Biochemist: The target is a pyridoxamine 5'-phosphate oxidase-related FMN-binding protein from Ruminococcus.

Its sequence is: MKQITEILKKVGVFYIATTDSNGDPHVRPFGAVAEIDGMTCICTSNQKKCFKEMMHHSRVEISGMCGEMEWIRLTADVVELDSDEVRAAFLEQCPQVRGLYSVGDGIFEVFELQDPECIKYSFNAPPENI

The starting minibinder is: FKDSGLTKEELDSLMKNMGGESPETVERIAKEYKLSINLVVSIFILFHEKGASEEEREKVFSFLYDIRKDFDAEELATLAEQYLRKIQQ

Here is the predicted structure of the unmutated complex.
Amino acid sequence: MKQITEILKKVGVFYIATTDSNGDPHVRPFGAVAEIDGMTCICTSNQKKCFKEMMHHSRVEISGMCGEMEWIRLTADVVELDSDEVRAAFLEQCPQVRGLYSVGDGIFEVFELQDPECIKYSFNAPPENI
Amino acid sequence: FKDSGLTKEELDSLMKNMGGESPETVERIAKEYKLSINLVVSIFILFHEKGASEEEREKVFSFLYDIRKDFDAEELATLAEQYLRKIQQ
């Protein structure tokens, strides 16, 4: 699963699609990603709609450009990691969120991407399963 | 900033992470660019981590100002990191 973390870091800004309780899709940019104990992790605030959507329906889809000629489609289950040790490790790796979140703030949540299925597409080559 | 609810140890850690930027500077930038205090702190931490020049810092804050109403603070911090990476290439 290091390959998933590395490809998301290469993508940089990746778009996560979630499903609300009515079955409607929503999508927004994410960029903070960390490798913690072999798990690919993302974060959000528990006050955001996307948090509620991910807790309600865990299967998400992620897309983003990987350089000028490649892009990815990744599906996974987002599973909450409710551990202050994990929160601290995430903040250690992701400086852009350190001013927004702290361990114990009551809003900072970390999710693992479980069972990822990732395909990399290219203008110059056939699709590649990651 | 002083009313953030942070302990002295937490505040000292944040200031070190910002490379010594003062709370006064954070508050002034937040007011000037109409950004939240917490976002500006996160951006100064990013600047310290990536070694942003004064010109690059001004570009990032100007960029964030232009899009600030369309995105939340976490999204703005994400876009700021990517923009900084792009202009540093």
């Amino acid at each position: 699963m290091k390959q998933i973390t590395e490809i998301l870091k290469k993508v940089g800004v990746f778009y996560i699609a979630t499903t609300d309780s009515n079955g409607d899709p929503h999508v927004r940019p994410f960029g903070a990603v960390a490798e913690i104990d072999g798990m690919t992790c993302i974060c959000t605030s528990n006050q955001k709609k996307c948090f509620k959507e991910m807790m309600h329906h865990s299967r998400v889809e992620i897309s983003g450009m990987c350089g000028e000629m490649e892009w990815i489609r990744l599906t996974a289950d987002v599973v909450e990691l409710d551990s202050d040790e994990v929160r601290a490790a995430f903040l250690e790796q992701c400086p852009q969120v350190r001013g927004l979140y702290s361990v114990g703030d009551g809003i900072f949540e970390v999710f693992e991407l479980q069972d990822p299925e990732c395909i990399k597409y290219s203008f110059n080559a056939p699709p590649e399963n990651i | 900033f002083k009313d953030s609810g942070l302990t002295k140890e937490e505040l000292d850690s944040l200031m070190k992470n910002m490379g010594g930027e003062s709370p006064e500077t954070v508050e002034r930038i937040a007011k000037e660019y109409k950004l939240s205090i917490n976002l500006v702190v996160s951006i100064f931490i990013l600047f310290h981590e990536k070694g942003a020049s004064e010109e690059e810092r001004e570009k990032v804050f100007s960029f964030l100002y232009d899009i600030r109403k369309d995105f939340d603070a976490e999204e703005l911090a994400t876009l700021a990191e990517q923009y900084l990476r792009k202009i540093q290439q």

Every structure and every effect on binding discussed here is computed, not measured. What does Thr78Ile do in the binder?

Structural biologist: It is predicted to impair binding. The mutation replaces a hydroxyl in helix 5 with a larger hydrocarbon group. Neither the starting design nor this mutant can be placed reliably on the target, so there are no contacts to explain the difference. The starting design remains the current lead.

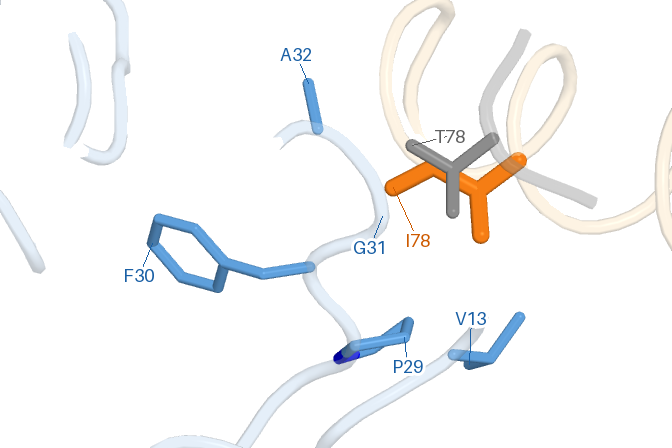
Binder mutation Thr78Ile, with the old side chain in gray, the new one in orange, and target Val13, Pro29, Phe30 and Gly31 in blue. In every panel, a dashed line is a polar contact in that particular model; the text counts only contacts that most of the models share.

Biochemist: What about Val41Ser, in helix 3?

Structural biologist: That is also predicted to impair binding, so valine stays. Serine offers less nonpolar surface, but the binder's position is uncertain with either residue, and the cause remains open.

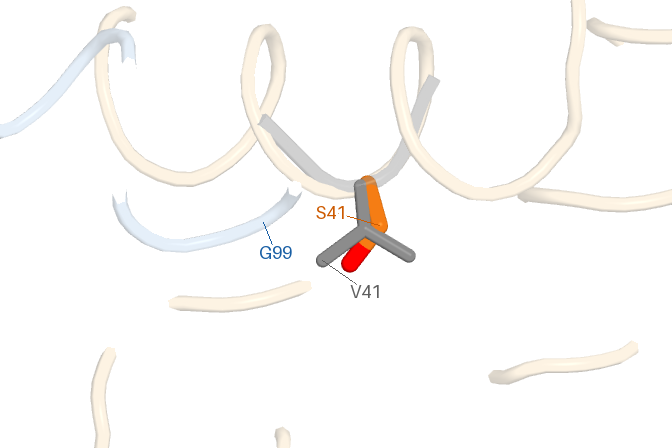
Binder mutation Val41Ser beside target Gly99.

Biochemist: And Leu14Val + Ile45Glu together?

Structural biologist: The pair is predicted to impair binding and is dropped. It shortens a hydrophobic side chain in helix 1 and puts a charge in place of another in helix 3. Again there is no dependable model of the complex, and this mutant cannot separate the two effects.

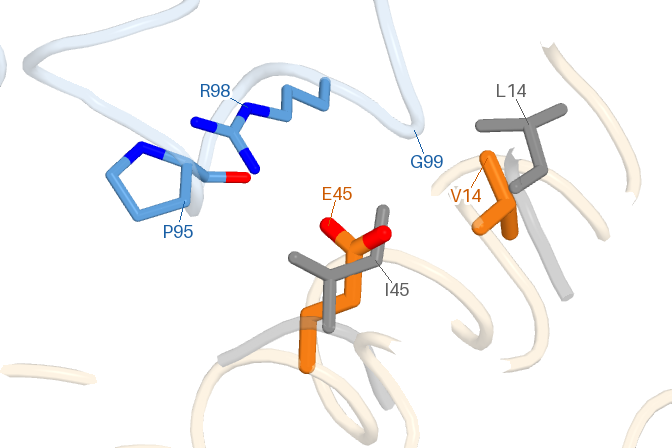
Binder mutations Leu14Val + Ile45Glu with target Pro95, Arg98 and Gly99.

Biochemist: How does Glu49Phe fare?

Structural biologist: Predicted binding is about the same. The new aromatic ring in helix 3 lies against target Pro95, whereas the glutamate version has no well-defined placement. Aromatic rings often pair well with proline, but this contact brings no clear advantage, and the starting design is still the current lead.

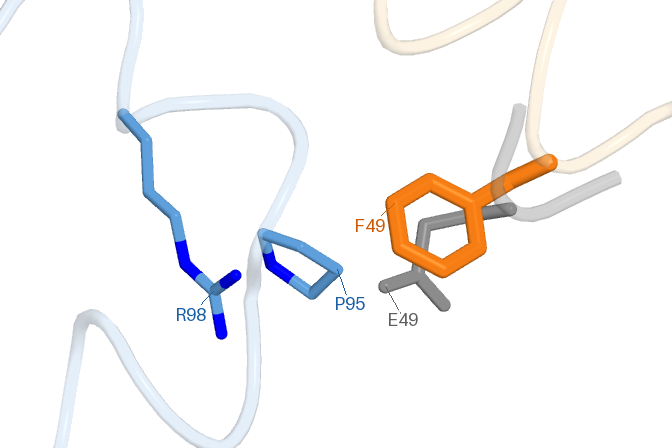
Binder mutation Glu49Phe with target Pro95 and Arg98.

Biochemist: What happens with Arg85Trp?

Structural biologist: It leaves predicted binding essentially unchanged and is not kept. A flexible, positive side chain in helix 5 becomes a bulky aromatic one, but neither version settles on the target clearly enough to assign contacts.

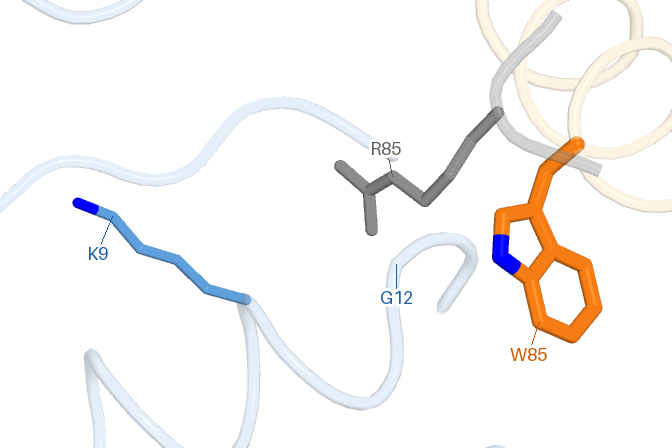
Binder mutation Arg85Trp with target Lys9 and Gly12.

Biochemist: What about Met18Tyr + Asn38Arg?

Structural biologist: This mutant is predicted to improve binding greatly, and it becomes the current lead. The binder now has a defined position on the target. Its Tyr18, in helix 1, rests against target Arg98 and hydrogen-bonds to it. Its Arg38, in helix 3, hydrogen-bonds to the backbone of target Gly99 and Leu100 and to target Ser102, while lying against target Leu100 and Tyr101.

Tyrosine offers an arginine both a flat ring and a hydroxyl, and arginine carries its hydrogen-bond donors farther out than asparagine can. Either could help anchor the binder, but the mutations arrive together, so neither gets the credit alone.

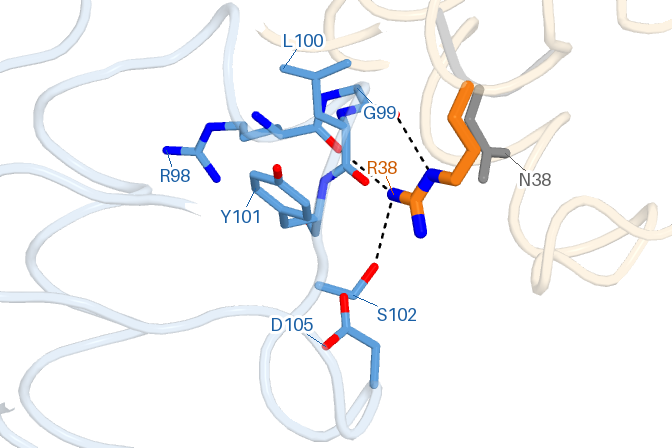
Binder mutation Asn38Arg with target Arg98, Gly99, Leu100, Tyr101 and Ser102.

Biochemist: On that background, what does Ala77Val do?

Structural biologist: It is predicted to improve binding by a large margin. Binder Ala77, in helix 5, meets target Gln96 through a hydrogen bond from its own backbone, whereas valine presses against that glutamine. Nearby, binder Ser42 gains a hydrogen bond to the backbone of target Gly99, and binder Ala73 meets target Leu100. Binder Arg38 lets go of target Leu100 and Ser102.

The extra nonpolar bulk probably fills space beside the glutamine and adjusts how the helices sit. Val77 joins the current lead.

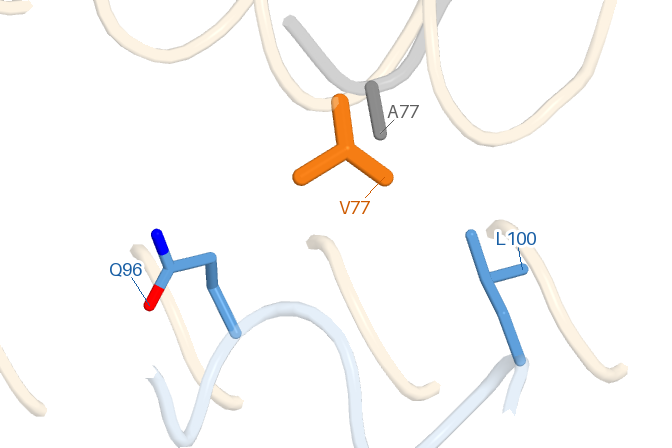
Binder mutation Ala77Val with target Gln96 and Leu100.

Biochemist: And Val77Leu at the same position?

Structural biologist: Binding is predicted to stay about level. Leucine keeps the contact with target Gln96 and reaches target Val97 too. Binder Glu74 gains a hydrogen bond to target Thr44, and binder Thr78 and Leu79 meet target Pro29, but binder Ala73 leaves target Leu100. The site seems to accept either branched hydrophobic residue, with no further reward for the larger one. Valine stays.

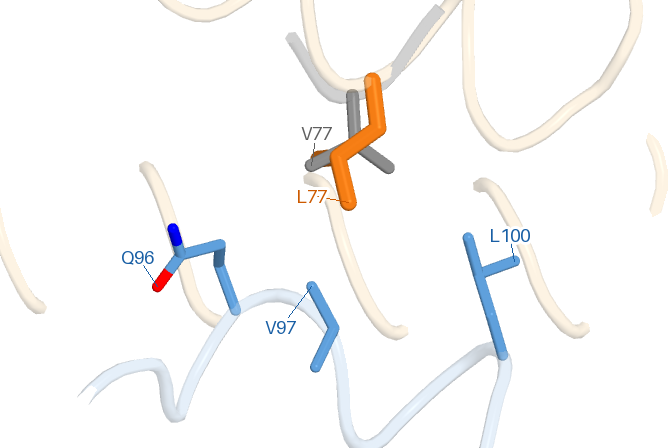
Binder mutation Val77Leu with target Gln96, Val97 and Leu100.

Biochemist: What does Leu46Ser do?

Structural biologist: It makes little difference to predicted binding. Both leucine and serine at this helix 3 position only graze target Gln96, which may be why such a change in size and polarity is tolerated. Binder Glu81 comes into contact with the same glutamine, but the current lead keeps Leu46.

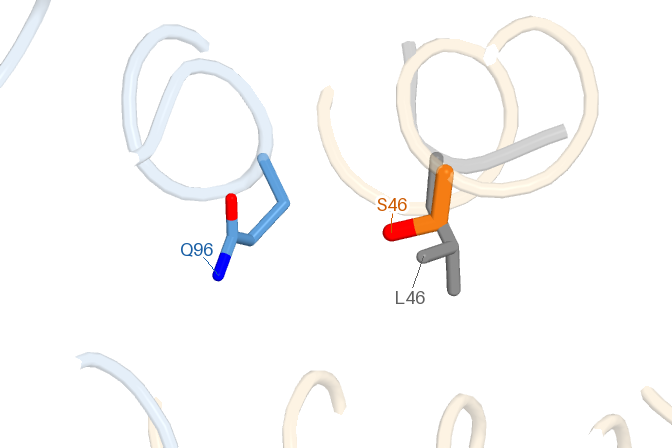
Binder mutation Leu46Ser beside target Gln96.

Biochemist: How about Ile45Leu + Glu81Pro?

Structural biologist: Together they are predicted to impair binding severely. Binder Ile45 sits against target Pro95 and Gln96, while leucine only brushes target Pro95, Arg98 and Gly99. Binder Glu81 has a marginal contact with target Gln96, and proline has no lasting one. Binder Ser42 also loses its hydrogen bonds to the backbone of target Gln96 and Gly99, and binder Glu49 leaves target Pro95, although binder Arg38 regains target Leu100 and Ser102.

Proline may distort helix 5, or leucine's different branching may unseat helix 3. The two effects cannot be told apart here, and neither mutation is kept.

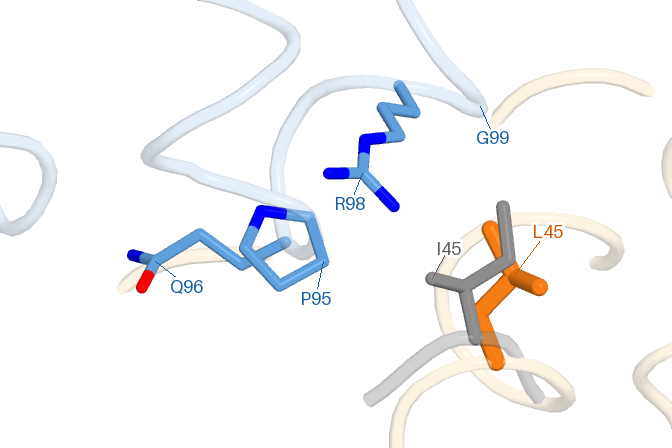
Binder mutation Ile45Leu with target Pro95, Gln96, Arg98 and Gly99.

Biochemist: What about Glu81Ser alone?

Structural biologist: Predicted binding holds steady. Serine gives up the faint contact with target Gln96, and binder Leu79 picks up target Pro29. The glutamate therefore looks dispensable, which suggests that the previous mutant suffers from the proline, the leucine or both. The current lead is unchanged.

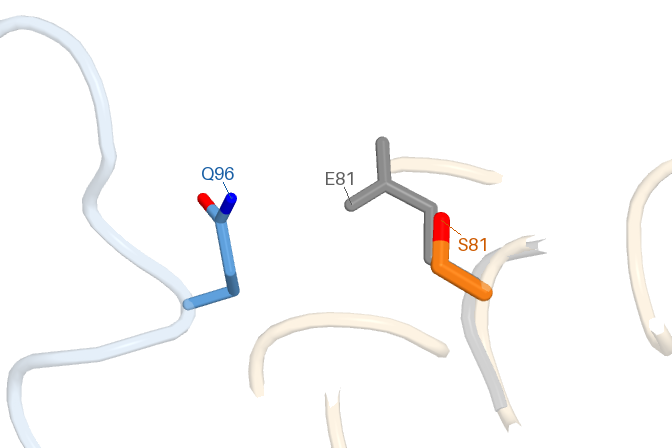
Binder mutation Glu81Ser beside target Gln96.

Biochemist: What is the effect of Asp72Gln?

Structural biologist: It is predicted to impair binding sharply. Binder Asp72, in the loop before helix 5, forms a salt bridge with target Lys48. Glutamine still touches and hydrogen-bonds to that lysine, but has no charge. Binder Glu75 takes up a salt bridge to the lysine, and binder Glu74 comes against it while losing target Leu100 and Tyr101. Binder Tyr18 adds a contact with target Pro95.

My inference is that a short acidic residue here satisfies the lysine and leaves the neighboring glutamates free for other partners. Aspartate stays.

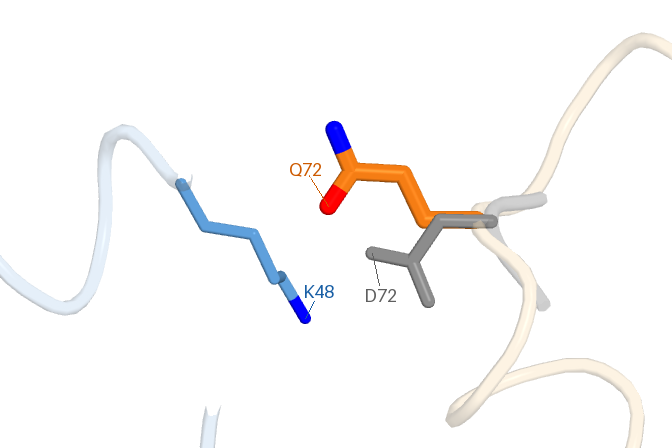
Binder mutation Asp72Gln beside target Lys48.

Biochemist: And Arg38Thr?

Structural biologist: This one is predicted to impair binding, so arginine is retained. In the current lead, binder Arg38 touches target Gly99 and hydrogen-bonds to its backbone, whereas threonine only skims target Gly99 and Leu100. The lost bond need not be the cause, since threonine also branches close to the backbone and tends to suit a helix less well.

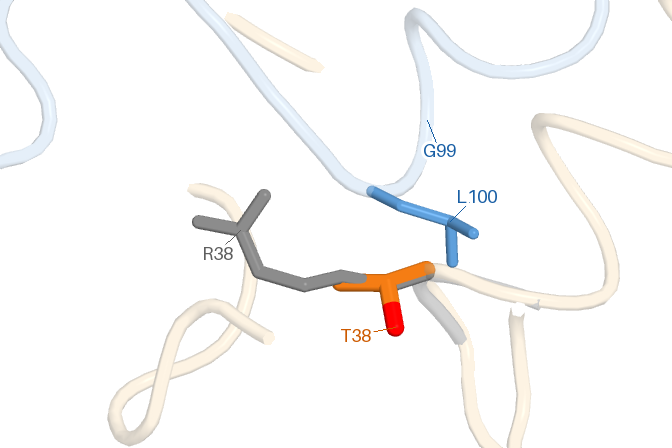
Binder mutation Arg38Thr with target Gly99 and Leu100.

Biochemist: How does Tyr18Met + Arg85Lys compare?

Structural biologist: It is predicted to impair binding greatly and is set aside. Binder Tyr18 lies against target Arg98 and hydrogen-bonds to it, and binder Arg85 hydrogen-bonds to the backbone of target Lys10. Neither replacement keeps a consistent contact. Binder Ile45 also loses target Gln96, while binder Asn17 gains a hydrogen bond to target Arg98 and binder Ser42 meets target Leu100.

Methionine lacks the ring and hydroxyl, and lysine keeps the charge without arginine's broad array of donors. Either loss, or both, could be responsible.

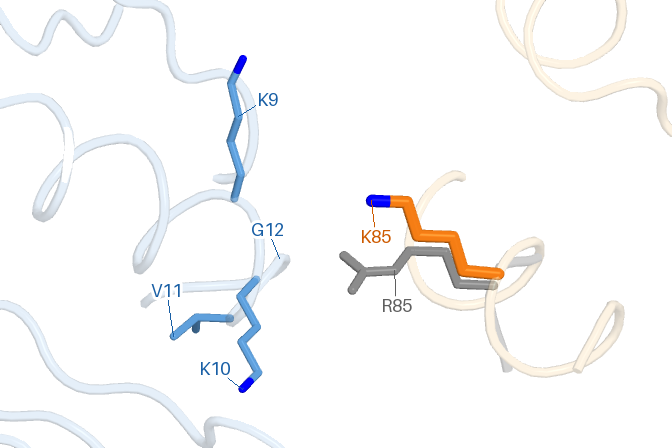
Binder mutation Arg85Lys with target Lys9, Lys10, Val11 and Gly12.

Biochemist: What does Gln82Gly do?

Structural biologist: It is predicted to improve binding, and it is carried into the current lead. Binder Gln82, in helix 5, leans on target Val13, which glycine hardly reaches. Meanwhile binder Thr78 and Leu79 gain contacts with target Pro29. Glycine usually costs a helix some stability, but removing the side chain may let this one lie closer to the target.

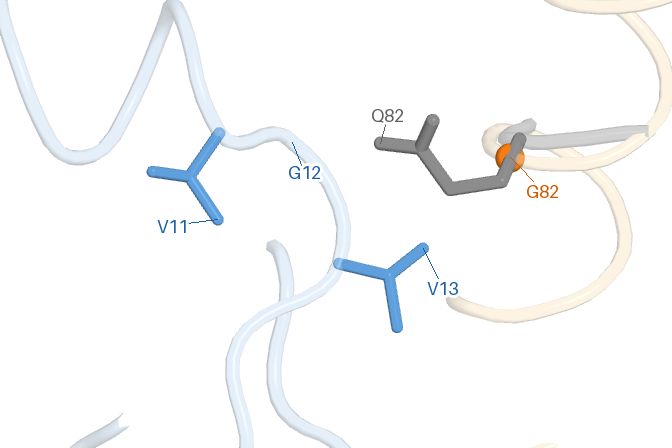
Binder mutation Gln82Gly with target Val11, Gly12 and Val13.

Biochemist: What about Arg38Ala?

Structural biologist: No real change in binding is predicted. Alanine loses the hydrogen bond to the backbone of target Gly99 and makes only glancing contact with target Gly99 and Leu100. Binder Phe1 settles against target Leu100 and Tyr101.

So the arginine's bond is not essential on this background. Alanine may be tolerated where threonine is not because it favors a helix, or because the phenylalanine compensates. The current lead keeps Arg38.

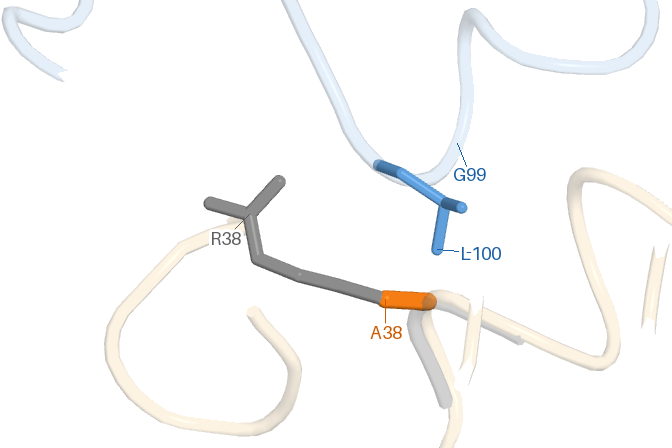
Binder mutation Arg38Ala with target Gly99 and Leu100.

Biochemist: And Leu14Val by itself?

Structural biologist: On its own it is predicted to impair binding, and leucine stays. Both side chains contact target Arg98, so the contacts do not explain the result. Valine's shorter reach or weaker preference for helices could matter in helix 1.

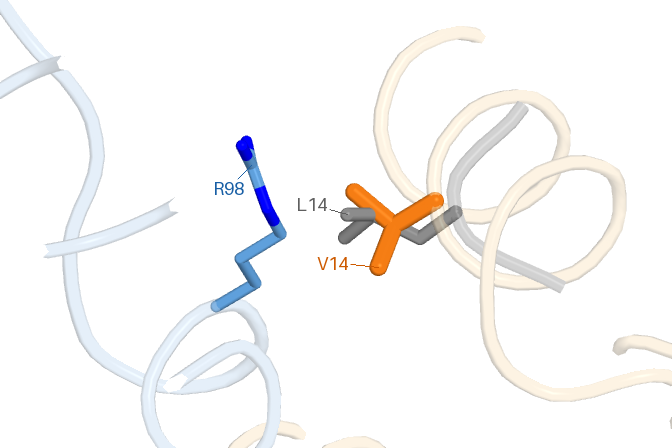
Binder mutation Leu14Val beside target Arg98.

Biochemist: How does Glu49Tyr fare?

Structural biologist: Predicted binding is much the same, and the mutation is not adopted. Glutamate and tyrosine both rest on target Pro95, and binder Leu46 gains a contact with target Gln96. As with phenylalanine, an aromatic ring here seems to offer little beyond what glutamate supplies.

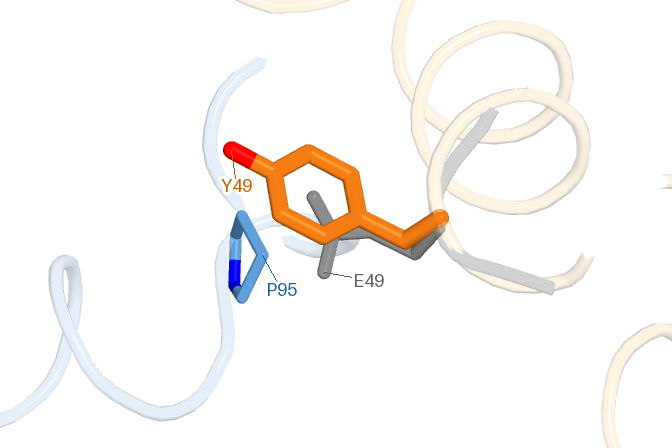
Binder mutation Glu49Tyr beside target Pro95.

Biochemist: What happens with Glu75Val?

Structural biologist: It is predicted to impair binding strongly. Binder Glu75, in helix 5, lies across target Arg28 and Pro29, while valine reaches only the proline. Binder Thr78 loses its hydrogen bond to the backbone of target Gly31, and binder Ala73 leaves target Leu100. Binder Ser42 and Val77 make new contacts with that leucine, and binder Glu74 hydrogen-bonds to target Thr44, apparently without compensating.

A long acidic side chain plausibly suits the neighborhood of target Arg28, although no salt bridge appears there. Glutamate stays.

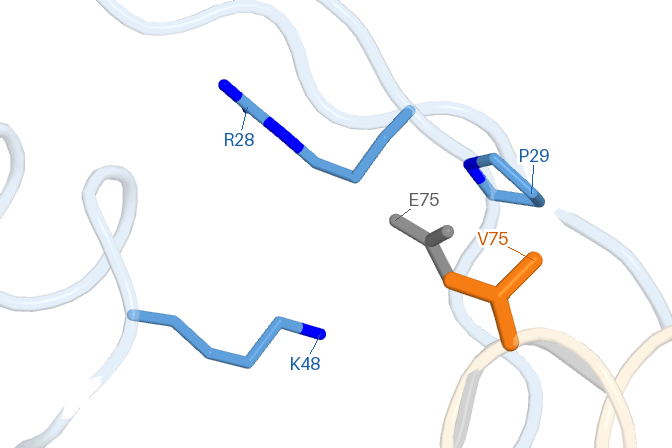
Binder mutation Glu75Val with target Arg28, Pro29 and Lys48.

Biochemist: Which design ranks highest overall?

Structural biologist: The one carrying Met18Tyr + Asn38Arg + Ala77Val + Gln82Gly. Together these are predicted to improve binding greatly over the start, with a confidently modelled interface.

Its sequence is: FKDSGLTKEELDSLMKNYGGESPETVERIAKEYKLSIRLVVSIFILFHEKGASEEEREKVFSFLYDIRKDFDAEELVTLAEGYLRKIQQ

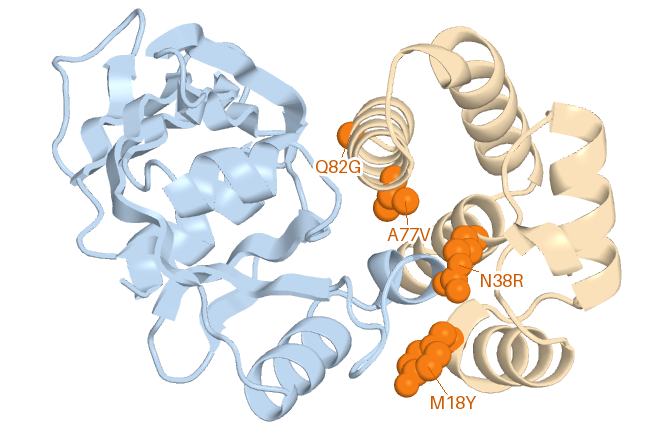
The whole final complex, with the target in pale blue, the binder in pale orange, and the side chains that differ from the start as orange spheres.

Biochemist: So what does this target want from a binder?

Structural biologist: Along target Pro95 to Leu100, the predictions favor close packing supported by hydrogen bonds. Binder Leu14 and Tyr18 meet target Arg98, although the tyrosine is only ever changed alongside another residue. Binder Val41 and Ile45 supply nonpolar surface, and binder Ser42 bonds to the target backbone. At binder position 77, valine or leucine against target Gln96 is preferred to alanine.

The predictions also favor acidic residues around the start of helix 5, with binder Asp72 and Glu74 pairing with target Lys48, and binder Glu75 beside target Arg28. Farther along, binder Thr78 bonds to the backbone of target Gly31, glycine is preferred to glutamine at binder position 82, and binder Arg85 reaches the backbone of target Lys9 and Lys10.

Binder positions 46, 49 and 81 tolerate some variation, and position 38 accepts arginine or alanine. In the binder, the predictions argue against glutamine at 72, valine at 14 or 75 and threonine at 38, and against the pairs Ile45Leu + Glu81Pro and Tyr18Met + Arg85Lys.